Target, a colicin E3/pyocin S6 family cytotoxin from Paraburkholderia (possibly one domain of it): MATLNAGGNGGDGRQTNPSKADSPVWQGLNNAGKGIKTDGQLFYEWDYTHSDIEVYNKRGEHLGSMDPVTGQIYKPAVRGRTLNR

Starting antibody Fv: VH: DVQLQESGPSLVKPSQTLSLTCSVTGDSVSADIWSWIRKFPGNRLEYMGYVDIGGNAGYNPSLKSRISITRDTSKNQYYLDLNSVTTEDTATYYCANYLGEYWGQGTLVTVSA VL: DIVLTQSPATLSVTPGNSVSLSCRASQSVSDNLHWYQQKSHESPRLLIKYASELESGIPSRFRGRGRGTRFRLSINSVETEDFGMYFCQQAKGEIFTFGGGTKLEIK

The two are predicted to dock like this:
Amino acid sequence: MATLNAGGNGGDGRQTNPSKADSPVWQGLNNAGKGIKTDGQLFYEWDYTHSDIEVYNKRGEHLGSMDPVTGQIYKPAVRGRTLNR
Amino acid sequence: DVQLQESGPSLVKPSQTLSLTCSVTGDSVSADIWSWIRKFPGNRLEYMGYVDIGGNAGYNPSLKSRISITRDTSKNQYYLDLNSVTTEDTATYYCANYLGEYWGQGTLVTVSA
Amino acid sequence: DIVLTQSPATLSVTPGNSVSLSCRASQSVSDNLHWYQQKSHESPRLLIKYASELESGIPSRFRGRGRGTRFRLSINSVETEDFGMYFCQQAKGEIFTFGGGTKLEIK
Repeated sequence: MATLNAGGNGGDGRQTNPSKADSPVWQGLNNAGKGIKTDGQLFYEWDYTHSDIEVYNKRGEHLGSMDPVTGQIYKPAVRGRTLNR
Repeated sequence: DVQLQESGPSLVKPSQTLSLTCSVTGDSVSADIWSWIRKFPGNRLEYMGYVDIGGNAGYNPSLKSRISITRDTSKNQYYLDLNSVTTEDTATYYCANYLGEYWGQGTLVTVSA
Repeated sequence: DIVLTQSPATLSVTPGNSVSLSCRASQSVSDNLHWYQQKSHESPRLLIKYASELESGIPSRFRGRGRGTRFRLSINSVETEDFGMYFCQQAKGEIFTFGGGTKLEIK
């Protein structure tokens, strides 16, 4: 727990992430139902625990966590984490 | 119907750089994590490294000083460069996605004087 | 590094009989262990992911079990197309590693 970026540090070193409503990356994505968003290739889920964006492929496999301000992948894939869409 | 195809030289001289290309069809190289894996004579498999959807690479520490994995999203390809090869680098090289759901057919690279 | 030890190195079986292959990890990998098949002159093929999840398109005669440090791959009623090499792979550590393989051959 102590090693996680709760509310968290982004990939640029900032100390706090915005809310979902204030994330320019999240707000720029298209709705894909069930609170999931997409850019046509990948699928995205907001992570309320870390205030960042979880990224999944079309098979629902986790590919990493995305900085909600910069759009950069800054945390690695979590093995076994899946998206049901 | 994702398909991966390795291409590059089959013979490389010691001290040269081994450069391989993986061409991806049926999916975007931006839409998965892509890996290089090699199989030595005697059936030993080694995970070499990956490039993630952000373009960041991770490498096996045994190779870290010599390896580079990159991608070109416009060509839908990703690449392996392995510097300063020796005969110990003779192996069949595979491209694959991160969980190994898709594999290329493999390409044998022989390092010989 | 997490070392994976596969046993036996070679397993001879008559088609129709069932077999079980072992993979042991030097430290816990939880369920982050995958099984691959590689037949002669083919690329590896994912069979089982996360210790027990059958990959799409893999026959149900394949079954994975285990957690932590001890894992098994079972093949019920071995068919002639099943002969080849079987590898386990851990994906818990920063460095993925493979076992040395078990060769399944006709008796």

The site spanned target strand residues such as V55 and L63 and loop residues including Q41, R59, E61, I73 and R79. HC and LC mark the antibody's heavy and light chains, each numbered sequentially, and unprefixed residues belong to the target. Every structure and outcome here was predicted by computation, and none was tested experimentally.

In the starting design, the first reference, HC I33 and HC I53 covered a hydrophobic patch around L63. HC D32 and HC E101 formed salt bridges with R59, and LC K49 formed one with E61. LC CDR3 lay against R79.

The first mutant was HC S30→T, at a CDR1 serine that grazed Q41 and L42. The modelled interface deteriorated. The mutant could not be placed reliably on the target, and the serine's faint contacts did not explain why.

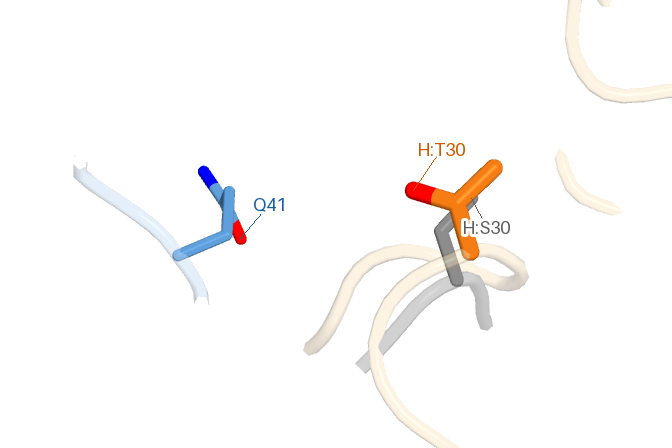
HC S30→T near Q41, with the old side chain gray, the new one orange and target residues blue. Only one of the repeated predictions is pictured each time, with dashes for its possible hydrogen bonds; only those that persist from model to model count as bonds in the text.

In HC I53→F + HC L99→I, the isoleucine had rested on V55, L63 and I73, and the leucine on E61. The modelled interface deteriorated here too, leaving the binding mode uncertain. A phenyl ring may have fitted the patch poorly, but the two mutations were not separated.

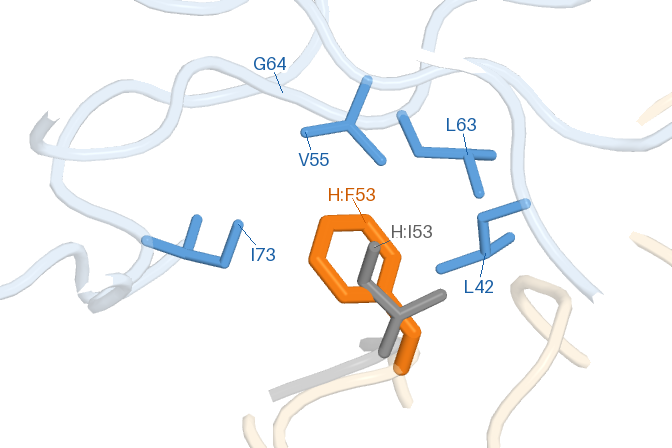
HC I53→F with L42, V55, L63, G64 and I73.

HC A31→Y + HC I53→L changed the same isoleucine and an alanine that skimmed Q41, L42, N57 and L63. The pair made the modelled interface deteriorate, and no dependable pose emerged. Either the bulky tyrosine or the leucine's different branching could have spoiled the fit.

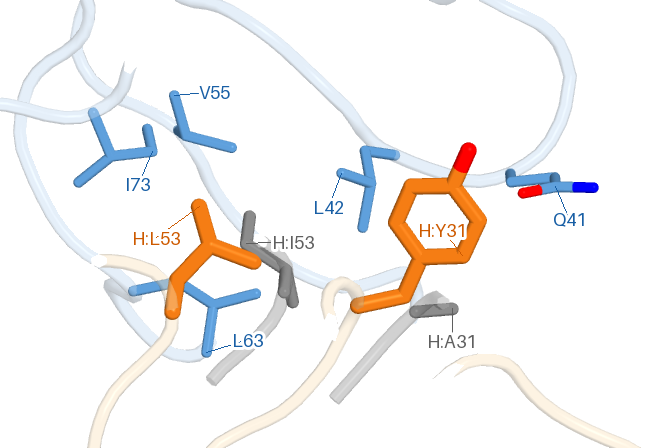
HC A31→Y + HC I53→L with Q41, L42, V55, L63 and I73.

Next came HC G54→R + LC Y50→Q. The glycine had only brushed I73, while the tyrosine lay against G80 and hydrogen-bonded to its backbone. The modelled interface deteriorated, with the antibody's placement unresolved. Losing the ring and crowding I73 with a long charged side chain were both plausible causes.

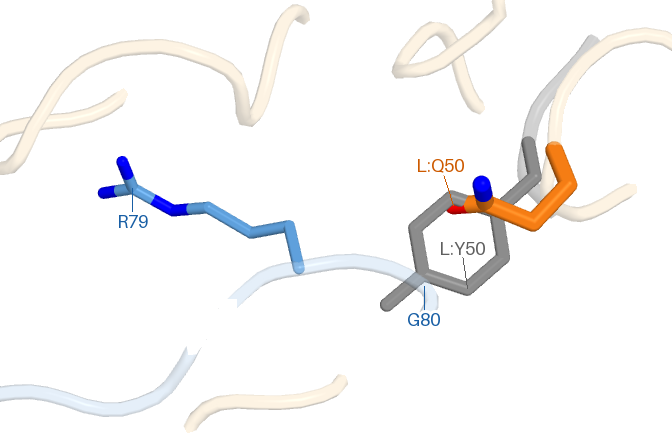
LC Y50→Q with R79 and G80, the mutant overlaid on the reference pose.

LC F96→E replaced a CDR3 phenylalanine that leaned against R79. The modelled interface improved, and this mutant became the reference. The glutamate kept the contact and added a salt bridge to R79. LC A91 now packed against that arginine, while LC K92 lost its backbone hydrogen bond to it. A carboxylate probably suited the positive guanidinium group better than a neutral ring had.

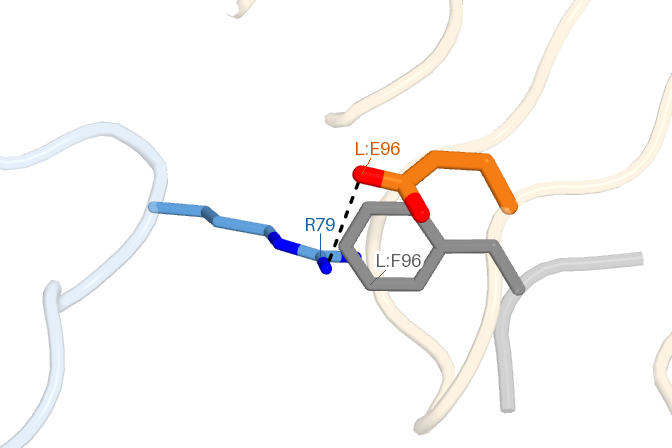
LC F96→E beside R79.

HC Y98→A + HC L99→I altered CDR3 neighbours that touched R79 and E61, respectively. The modelled interface held level, and the reference stayed. The pose shifted: HC A98 made a backbone hydrogen bond to R59, and HC I99 still met E61. HC I33 and HC Y50 gained packing against R79, while LC A91 lost it and LC Y50 no longer packed against G80. Gains and losses seemed to cancel.

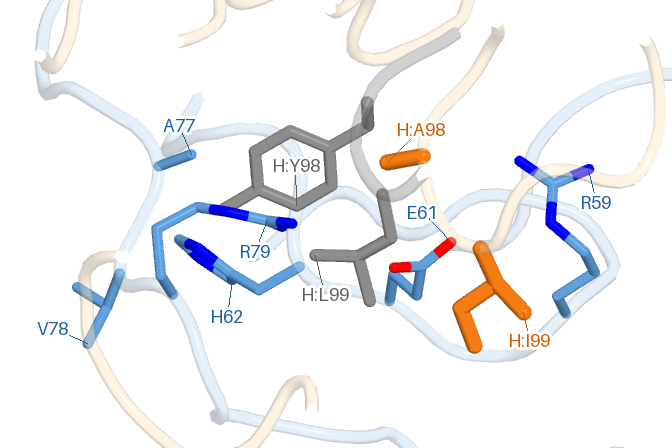
HC Y98→A + HC L99→I with R59, E61, H62, A77, V78 and R79.

Both residues changed in HC Y50→R + LC N32→D had been in marginal contact with R79. The modelled interface was essentially unchanged, so neither mutation was kept. LC D32 settled against R79 without a salt bridge, and HC R50 brought a second positive charge close to it. Repulsion may have offset any benefit from the aspartate.

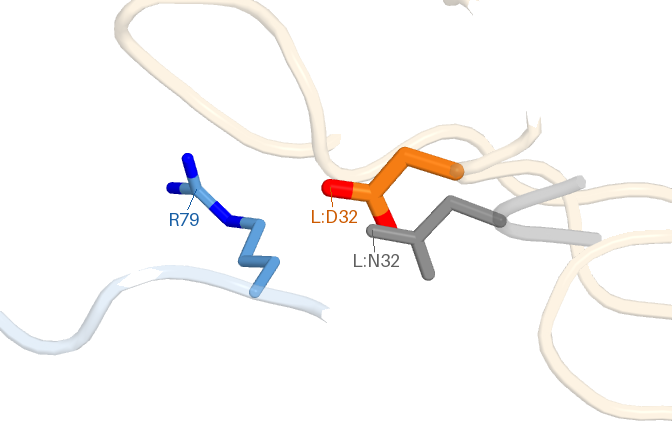
LC N32→D beside R79.

HC G26→S + HC Y98→M replaced a glycine at the fringe of K58 and the tyrosine against R79. The modelled interface deteriorated sharply, and the complex had no trustworthy arrangement. Loss of the ring alone was an unlikely explanation, since the mutant with alanine there had held level. Methionine may have fitted badly, or the loop may have needed glycine's flexibility.

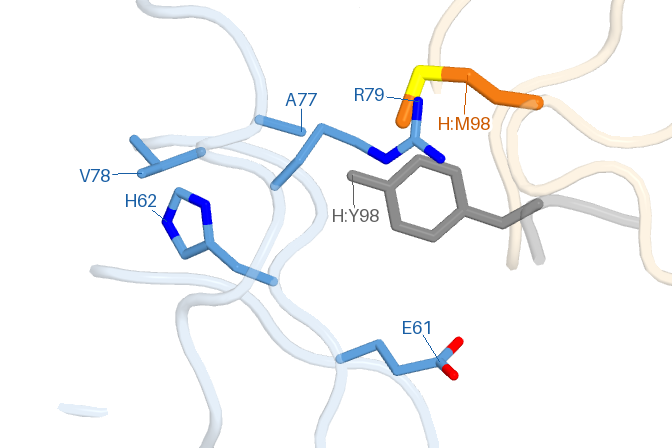
HC Y98→M with E61, H62, A77, V78 and R79.

LC A91→M lengthened a small side chain lying against R79. This single mutation made the modelled interface deteriorate severely. No reliable pose remained, which suggested that there was too little room beside the arginine for so long a residue.

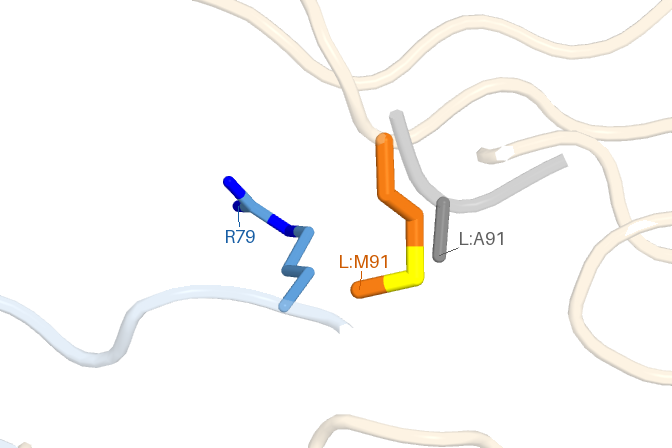
LC A91→M beside R79.

HC G54→S + LC A91→V changed the glycine near I73 and that same alanine by R79. The modelled interface improved, and both mutations entered the reference. HC S54 nestled against Q72 and I73 and hydrogen-bonded to the I73 backbone, while LC V91 kept the R79 contact. HC A31 gained packing with Q41, HC D52 gained it with I73, and HC Y98 formed a hydrogen bond to R79, although HC I53 lost L63. Modest enlargements apparently fitted where longer residues may not have, but the credit could not be divided between them.

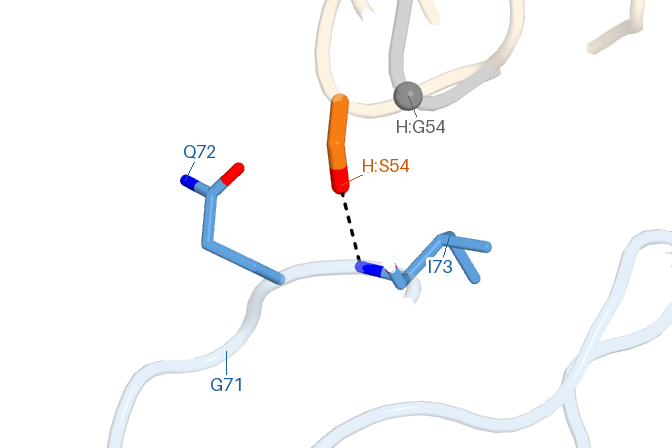
HC G54→S with G71, Q72 and I73.

HC S30→T was tried again on this reference, where the serine just reached L42. This time the modelled interface stayed about the same, and the mutation was dropped. The threonine made backbone and side-chain hydrogen bonds to Q41, but the salt bridge from LC K49 to E61 disappeared. Its effect seemed to depend on the surrounding residues, with no net gain in either setting.

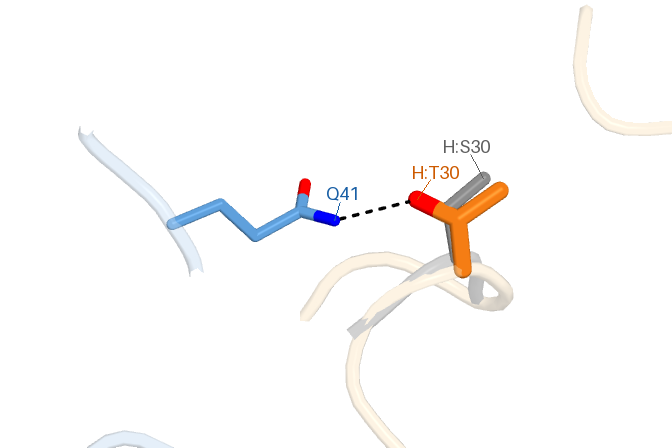
HC S30→T near Q41.

HC L99→Y exchanged the leucine resting on E61 for an aromatic residue. The modelled interface improved greatly, making this the new reference. The tyrosine touched E61, H62 and R79 and hydrogen-bonded to the H62 backbone. HC D32 gained a hydrogen bond to N57 but came close to the like charge of E61, and LC K49 lost its salt bridge. The ring probably bridged two target loops, with a hydroxyl to anchor it that leucine and isoleucine lacked.

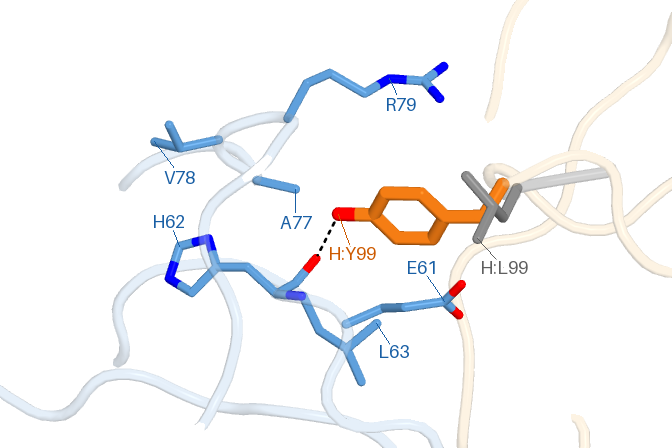
HC L99→Y with E61, H62, L63, A77, V78 and R79.

HC Y99→G removed that side chain from among E61, H62 and R79. The modelled interface deteriorated, and the tyrosine was retained. Glycine scarcely reached E61 and R79 and made no bond to H62. HC Y102 lost its contact with R59, while HC I53 picked up V55. The result supported a direct role for the tyrosine, though a looser loop could also have contributed.

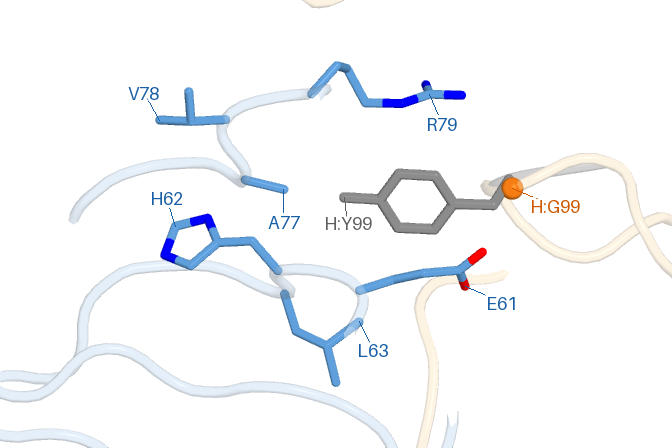
HC Y99→G with E61, H62, L63, A77, V78 and R79.

HC Y102→G took away a tyrosine lying against R59. The modelled interface showed little change, and the reference stood. Glycine made no lasting target contact, and HC D32 was no longer close to E61. The ring appeared dispensable, perhaps because HC D32 and HC E101 already held R59, or because reduced repulsion compensated.

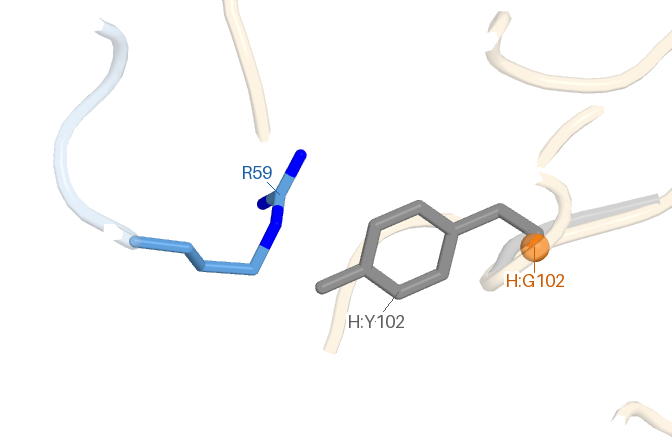
HC Y102→G beside R59.

HC D52→L put a hydrophobic residue in place of an aspartate that abutted I73. The modelled interface deteriorated markedly. The leucine kept no consistent contact with the target. HC S54 lost its packing against Q72, and both HC S54 and HC N56 lost their hydrogen bonds to the I73 backbone, although HC I53 regained L63. The aspartate had probably helped hold CDR2 in the shape those bonds required.

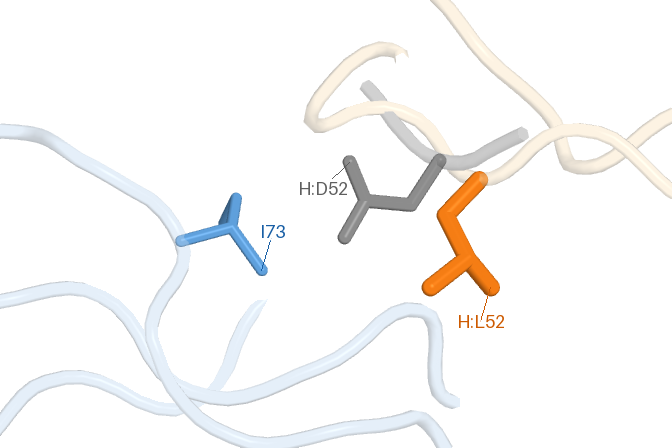
HC D52→L beside I73.

The best design carried HC G54→S + HC L99→Y + LC A91→V + LC F96→E. Its modelled interface was confidently predicted and greatly improved over the start.

Final antibody Fv: VH: DVQLQESGPSLVKPSQTLSLTCSVTGDSVSADIWSWIRKFPGNRLEYMGYVDISGNAGYNPSLKSRISITRDTSKNQYYLDLNSVTTEDTATYYCANYYGEYWGQGTLVTVSA VL: DIVLTQSPATLSVTPGNSVSLSCRASQSVSDNLHWYQQKSHESPRLLIKYASELESGIPSRFRGRGRGTRFRLSINSVETEDFGMYFCQQVKGEIETFGGGTKLEIK

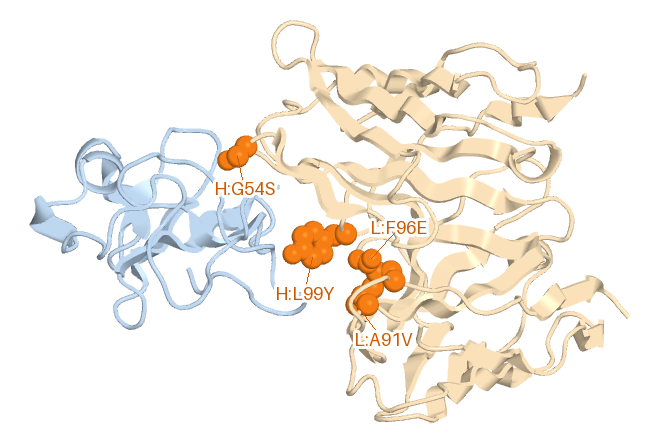
The final complex, with the target pale blue, the antibody pale orange and the mutated side chains as orange spheres.

Overall, the predictions favored a tyrosine at HC 99, spanning E61, H62 and R79, and a glutamate at LC 96 to pair with R79. That arginine was also surrounded by HC Y98, LC Y50 and a compact residue at LC 91. Around I73 they favored a largely polar CDR2, with aspartate at HC 52, isoleucine at HC 53, and serine at HC 54 and asparagine at HC 56 bonding to the target backbone. Acidic HC D32 and HC E101 held R59 despite the nearby E61, and HC I33 covered L63, though these three were never varied. The predictions disfavored methionine at LC 91, leucine at HC 52 and glycine at HC 99. Evidence against replacing HC I53 or LC Y50, or putting arginine at HC 54, was weaker because it came only from paired mutations.